Side-chain preferences of a minibinder for a WYL domain-containing protein

The starting design is a 68-residue minibinder that lays two helices across the strands and adjoining loops of its target, a WYL domain-containing protein from Thermomonosporaceae. All structures and outcomes described here are computed predictions rather than measurements.

Target sequence: MADARRHHLAALAYEIEARGLSWRLAGPGESVLHVANPATRRQVMVVAMPTGEGWFYLWAGGGMAEVTQPARAADQIARQLG

Starting design: MSREKKLKIIRAIKKQLKELQQEFREYAEKLKKEGKDSPELAQFYKNFENSFDELIRWVTGIEKKLEQ

Backbone model:
Amino acid sequence: MADARRHHLAALAYEIEARGLSWRLAGPGESVLHVANPATRRQVMVVAMPTGEGWFYLWAGGGMAEVTQPARAADQIARQLG
Amino acid sequence: MSREKKLKIIRAIKKQLKELQQEFREYAEKLKKEGKDSPELAQFYKNFENSFDELIRWVTGIEKKLEQ
């Protein structure tokens, strides 16, 4: 569980970094991903949540995406923070 | 996906958000007891608390809409 959550957040972090945003894994067991746009100073906490139907990324502002598509999640986050 | 299946997913997410928020509170309190906190760290964890509250409110809204 904790290894899978961290793995999914790390996959998203890779895509976030590719888009020029800053990121940090935080909390016990590296259980959340903090993302910031240094140009706008906007930021968001992203979590990965298991369900019976697979894992989802969630973030404030009404964001939800399947972890199988980390690049799409990163695009949505970049637009929200831009 | 059926309304019932969506509701099951959203309820699982809400439960796990609350559990993770509680884990963060306990971890922040542990750091304070161990003398490892700082004003910067305290603000960092307060921001996470607010973010968890926002996510839980949003997910709760989805749950209520699905229950109608």
């Amino acid at each position: 569980m904790a290894d899978a959550r961290r793995h999914h957040l790390a996959a998203l972090a890779y895509e976030i970094e590719a888009r020029g945003l800053s990121w940090r894994l935080a909390g016990p067991g590296e259980s959340v991903l903090h993302v910031a746009n240094p140009a706008t100073r906007r930021q968001v906490m992203v979590v990965a949540m298991p369900t019976g139907e697979g894992w989802f990324y969630l973030w404030a502002g009404g964001g939800m995406a399947e972890v199988t598509q980390p690049a799409r999640a990163a695009d949505q986050i970049a637009r929200q923070l831009g | 996906m059926s309304r019932e299946k969506k509701l099951k997913i959203i309820r699982a997410i809400k439960k796990q958000l609350k559990e993770l928020q509680q884990e963060f509170r306990e971890y922040a309190e542990k750091l304070k007891k161990e003398g490892k906190d700082s004003p910067e760290l305290a603000q960092f964890y307060k921001n996470f608390e607010n973010s968890f509250d926002e996510l839980i409110r949003w997910v709760t809204g989805i749950e209520k809409k699905l229950e109608q």

On binder helix 1, K5 forms a salt bridge with target E53, while I13, Q16, L17 and L20 gather around target M49, and F24 and Y27 meet target P28. On helix 2, F48, S51 and F52 surround target M45, and L55 and W58 rest on the target stretch from W59 to M64. Each mutant is made from, and compared with, the best design so far, termed the baseline. Substitutions always refer to the binder.

For the L17F/F48I mutant, predicted binding is essentially unchanged. F17 reaches beyond target M49 to V47 and L58, whereas I48 keeps target M45 but gives up A26, V32 and H34. Gains on one helix may offset losses on the other. The starting design remains the baseline.

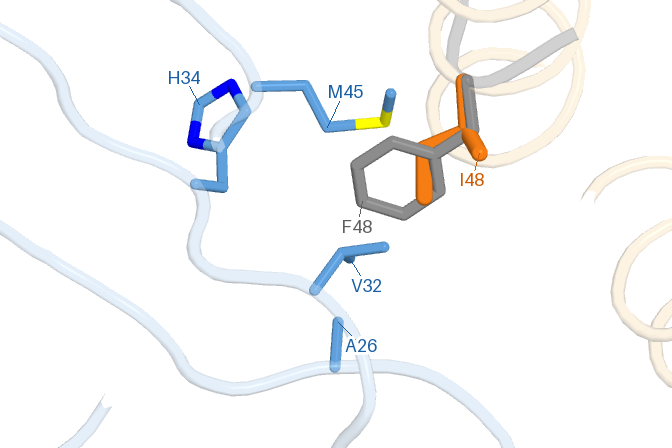
F48I beside target A26, V32, H34 and M45, with the old side chain in gray, the new one in orange and target residues in blue. Only one of the repeated predictions is pictured each time, with dashes for its possible hydrogen bonds; some don't hold up in repeat predictions, and the text doesn't count them.

The L17K/F24Y mutant is predicted to fall far short of the baseline. L17 originally touches target M49, and F24 meets target G27, P28 and V32, but neither replacement can be placed reliably. Burying a lysine charge on a nonpolar surface is a plausible cause, although the tyrosine may contribute.

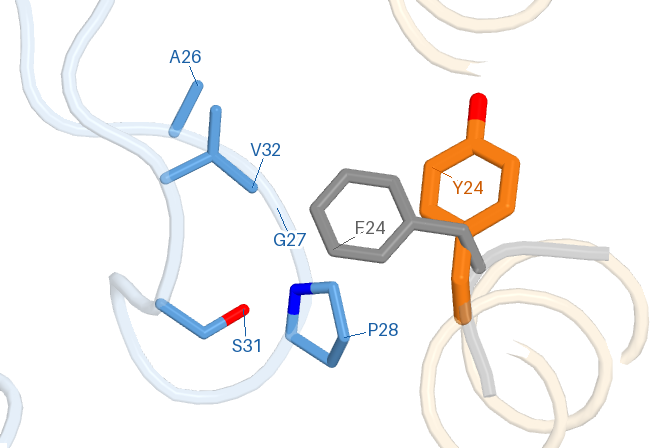
F24Y with target G27, P28 and V32.

L55F is classed as strongly reducing predicted affinity. The leucine touches target W59, and the phenylalanine adds target M45, V47, L58 and A60, while binder E54 loses A60. Wider contact need not mean a better fit, and the ring may be too bulky for helix 2 to sit well.

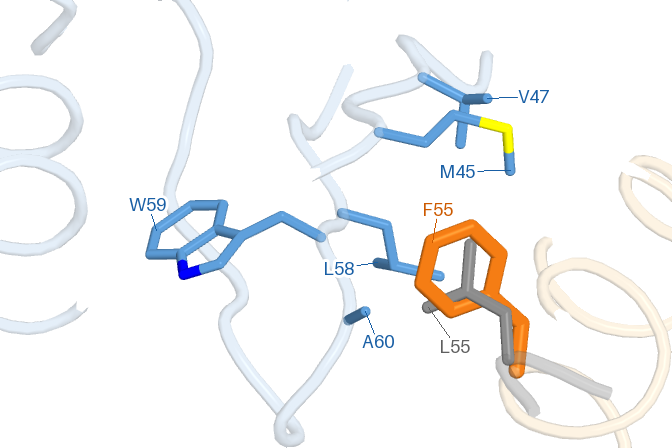
L55F among target M45, V47, L58, W59 and A60.

M1Y is predicted to enhance affinity relative to the baseline. The methionine, in the binder's N-terminal loop, has no stable partner, whereas tyrosine lies against target E53 and hydrogen-bonds to target E66. A ring tipped with a hydroxyl can do both, probably tethering this end of the binder. M1Y is carried forward.

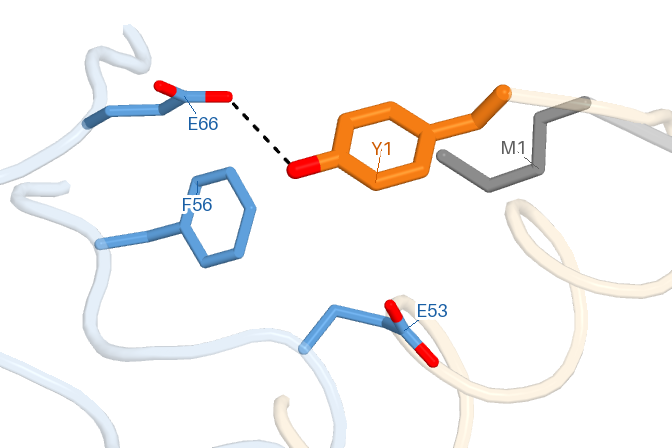
M1Y near target E53, F56 and E66.

The E54R mutant is likely to bind about as well as the baseline and is not retained. On helix 2, the glutamate touches target A60 and hydrogen-bonds to the backbone of G61, while arginine only grazes both. Tolerance of a charge reversal suggests that these contacts matter little.

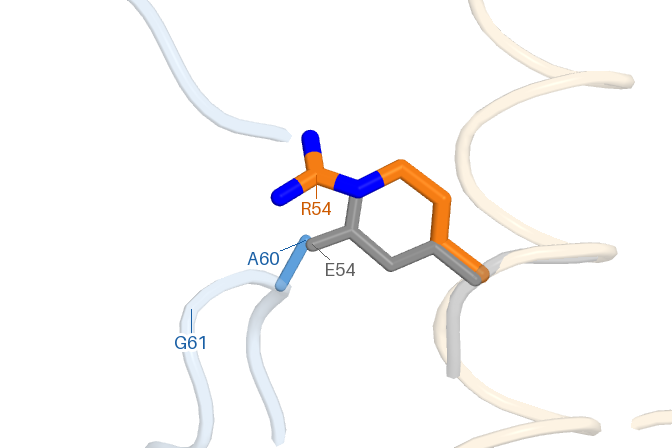
E54R beside target A60 and G61.

With I13F/F52I, modelled binding is much weaker. F13 retains target M49, T51 and L58 and adds F56 and M64, but I52 leaves target M45 and scarcely reaches V47. Crowding on helix 1 or lost packing on helix 2 could be responsible, and the pair does not distinguish them.

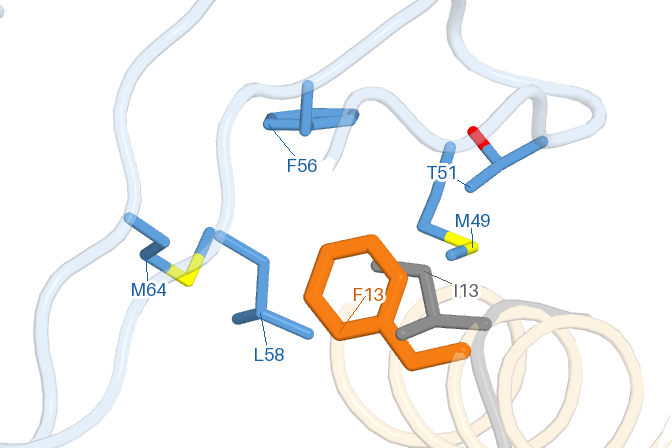
I13F among target M49, T51, F56, L58 and M64.

The A12L/E23F mutant is predicted to underperform the baseline by a wide margin. L12 touches target T51 as alanine does, and F23 turns a marginal contact with target P28 into packing. Elsewhere, binder I9 loses target F56 and binder I13 loses target M49, so the added bulk may shift helix 1.

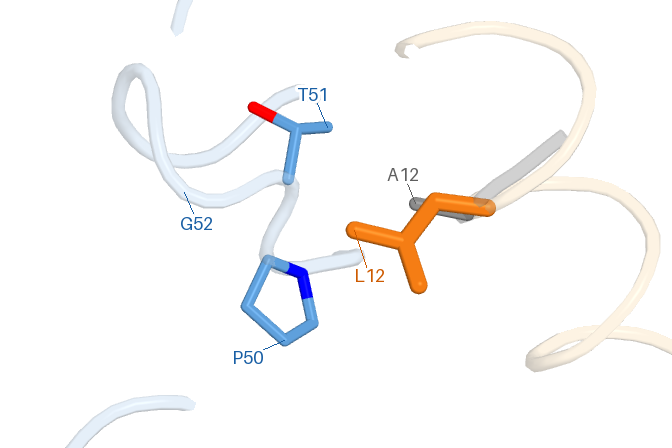
A12L beside target P50, T51 and G52.

Q16L falls in the affinity-reducing class by prediction. Both side chains lie against target M49 and P50, so local contacts do not explain the decline. Binder Y1 does lose its packing against target E53, which may reflect a small displacement along the helix.

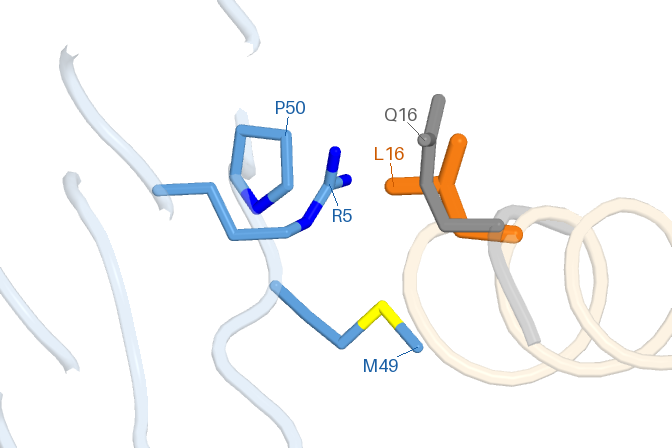
Q16L with target R5, M49 and P50.

F44I/F52Y is expected to reduce affinity sharply. On helix 2, F44 rests against target R24 and H34, whereas I44 only brushes R24. Y52 keeps target M45 but brings a hydroxyl to a nonpolar patch. Binder I13 and F24 also lose contacts, suggesting that one or both substitutions disturb the wider fit.

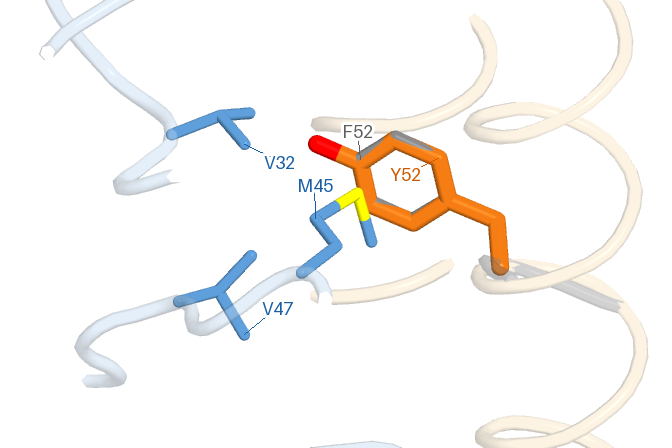
F52Y near target V32, M45 and V47.

The F24I/W58T mutant is likely to bind far less tightly than the baseline. I24 keeps target P28 but loses G27 and V32. The tryptophan spans target L58, G62, G63 and M64, while threonine hardly reaches G62. Glycines leave backbone exposed for a broad ring to cover, so losing that cover may explain part of the drop.

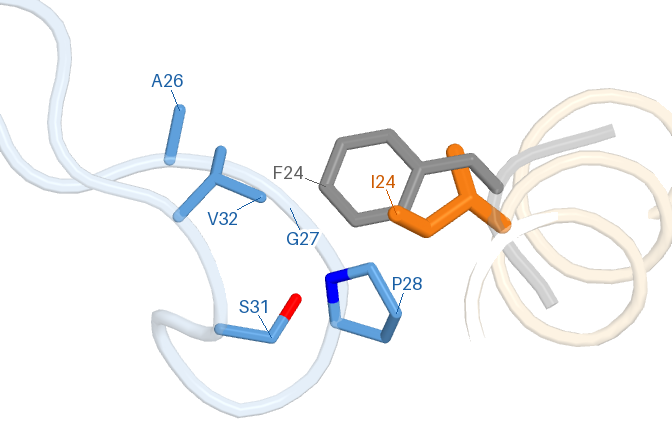
F24I with target G27, P28 and V32.

For K5T/Q16G, computed binding improves. T5 touches target E53 as the lysine does, while G16 gives up the glutamine's packing against target M49 and P50, leaving only a glancing contact with M49. The contacts offer no clear explanation, although removing a side chain might ease the approach of helix 1. Both substitutions join M1Y in the baseline.

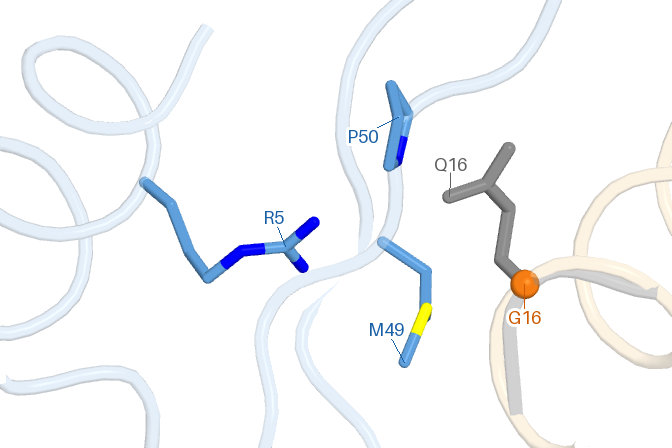
Q16G with target R5, M49 and P50.

L55R stands far below this baseline in the predictions. Arginine keeps target L58, W59 and A60 and adds a hydrogen bond to the W59 backbone, but binder F44, F48 and S51 lose target H34, A26 and M45, respectively. A long, charged side chain here probably unsettles helix 2.

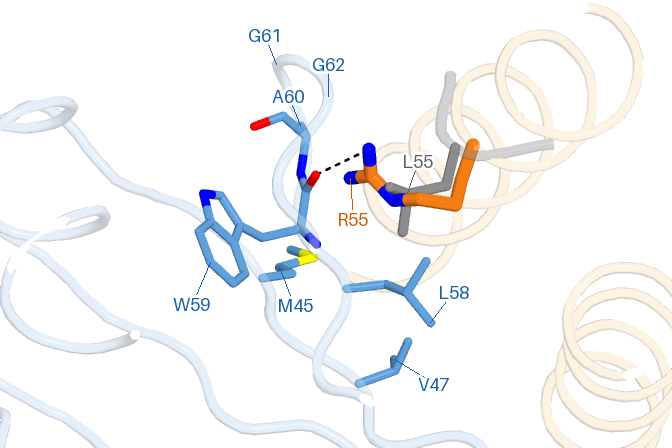
L55R among target M45, V47, L58, W59 and A60.

E54F is classed as neutral for predicted affinity and is not kept. Phenylalanine extends the glutamate's contact with target A60 to G61 and G62 without evident benefit, consistent with a peripheral position.

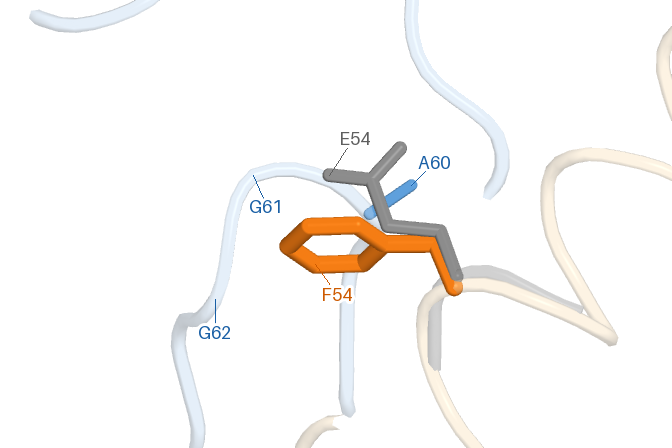
E54F beside target A60, G61 and G62.

Y27H/F48H is predicted to preserve affinity, leaving the baseline unchanged. H27 keeps target P28 but loses G27. H48 gives up target A26, V32 and M45 while staying against H34 and forming a hydrogen bond to it. That bond may compensate for the lost nonpolar contact.

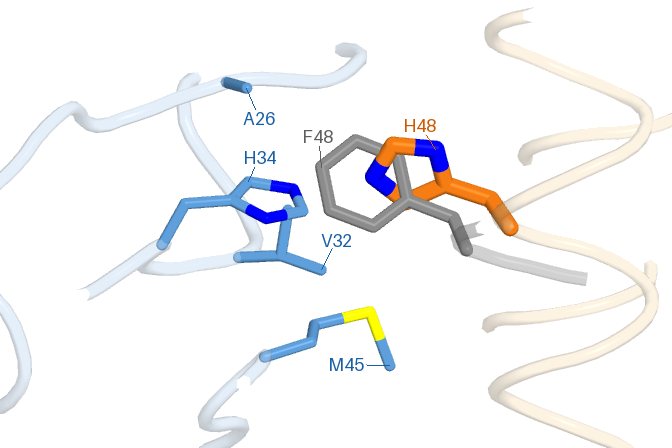
F48H with target A26, V32, H34 and M45.

The L55W mutant is likely to bind much more weakly than the baseline. Tryptophan keeps target W59 but exchanges L58 and A60 for M45 and V47. Binder F44, F48 and S51 lose the same contacts as with arginine, pointing to size as the problem shared by the large replacements at position 55.

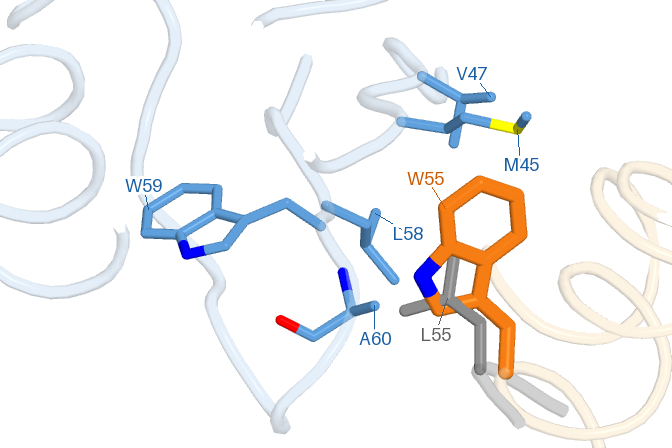
L55W among target M45, V47, L58, W59 and A60.

With F24L/F44L, modelled binding is stronger. L24 retains target P28 and V32 while losing G27, and L44 retains target H34 while losing R24 and A26. Reduced contact does not itself explain the gain, but leucine may fit these sites more easily than a rigid ring. It also preserves the contacts with target V32 and H34 that the earlier isoleucines lack. Both substitutions enter the baseline, with neither credited alone.

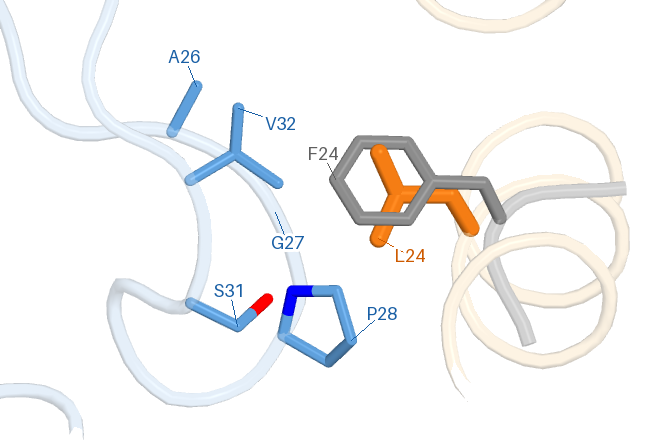
F24L with target G27, P28 and V32.

The E54S/L55V mutant is predicted to match the baseline and is not adopted. S54 loosens the contact with target A60, while V55 keeps target W59 and A60 and adds L58. Valine is compact and nonpolar, which probably lets it fit where larger residues do not.

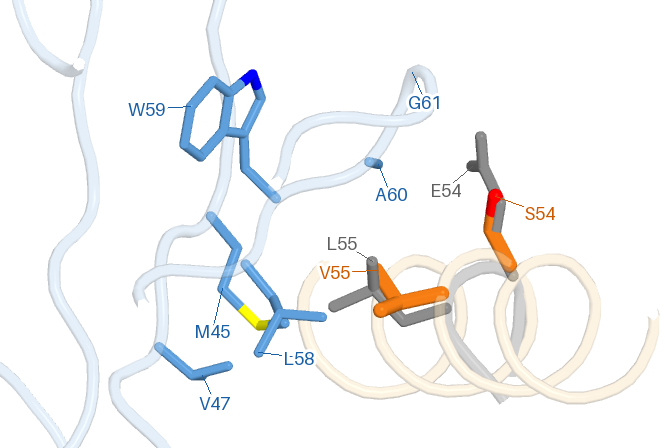
E54S/L55V beside target L58, W59, A60 and G61.

Y1R is classed as affinity-neutral by prediction, so tyrosine stays. Arginine replaces the packing against target E53 and the hydrogen bond to E66 with a salt bridge to E66. Either way of engaging this carboxylate appears to serve.

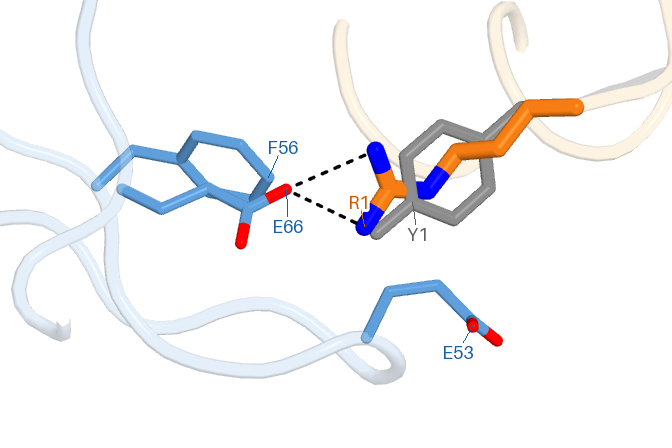
Y1R near target E53, F56 and E66.

The best design overall is M1Y/K5T/Q16G/F24L/F44L, which has a confidently modelled interface and is predicted to bind far better than the starting design.

Final design: YSRETKLKIIRAIKKGLKELQQELREYAEKLKKEGKDSPELAQLYKNFENSFDELIRWVTGIEKKLEQ

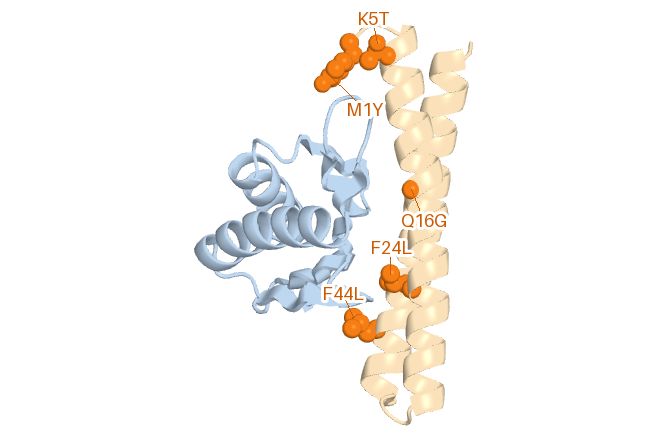
The final complex, with the target in pale blue, the binder in pale orange and side chains that differ from the start as orange spheres.

For this target, the predictions favor a largely nonpolar face with carefully sized side chains. On helix 1, I9, I13, L17 and L20 cover the target surface around V47, M49, T51 and F56. On helix 2, F48 and F52 flank target M45, and W58 covers target G62 to M64. Binder position 55 suits leucine or valine, and positions 24 and 44 favor leucines as a pair. Toward the N-terminus, the predictions favor tyrosine or arginine at position 1 to engage target E66, and threonine at 5 together with glycine at 16. Position 54 is permissive, and position 48 accepts isoleucine or histidine in the combinations tested.

The predictions argue most clearly against large aromatic residues or arginine at binder position 55, and less strongly against leucine at 16. Paired substitutions give less direct warnings against a charge at 17, extra bulk at 12, 13 or 23, and replacement of F52 or W58. Added contacts appear to be worth little when they cost packing elsewhere along the helices.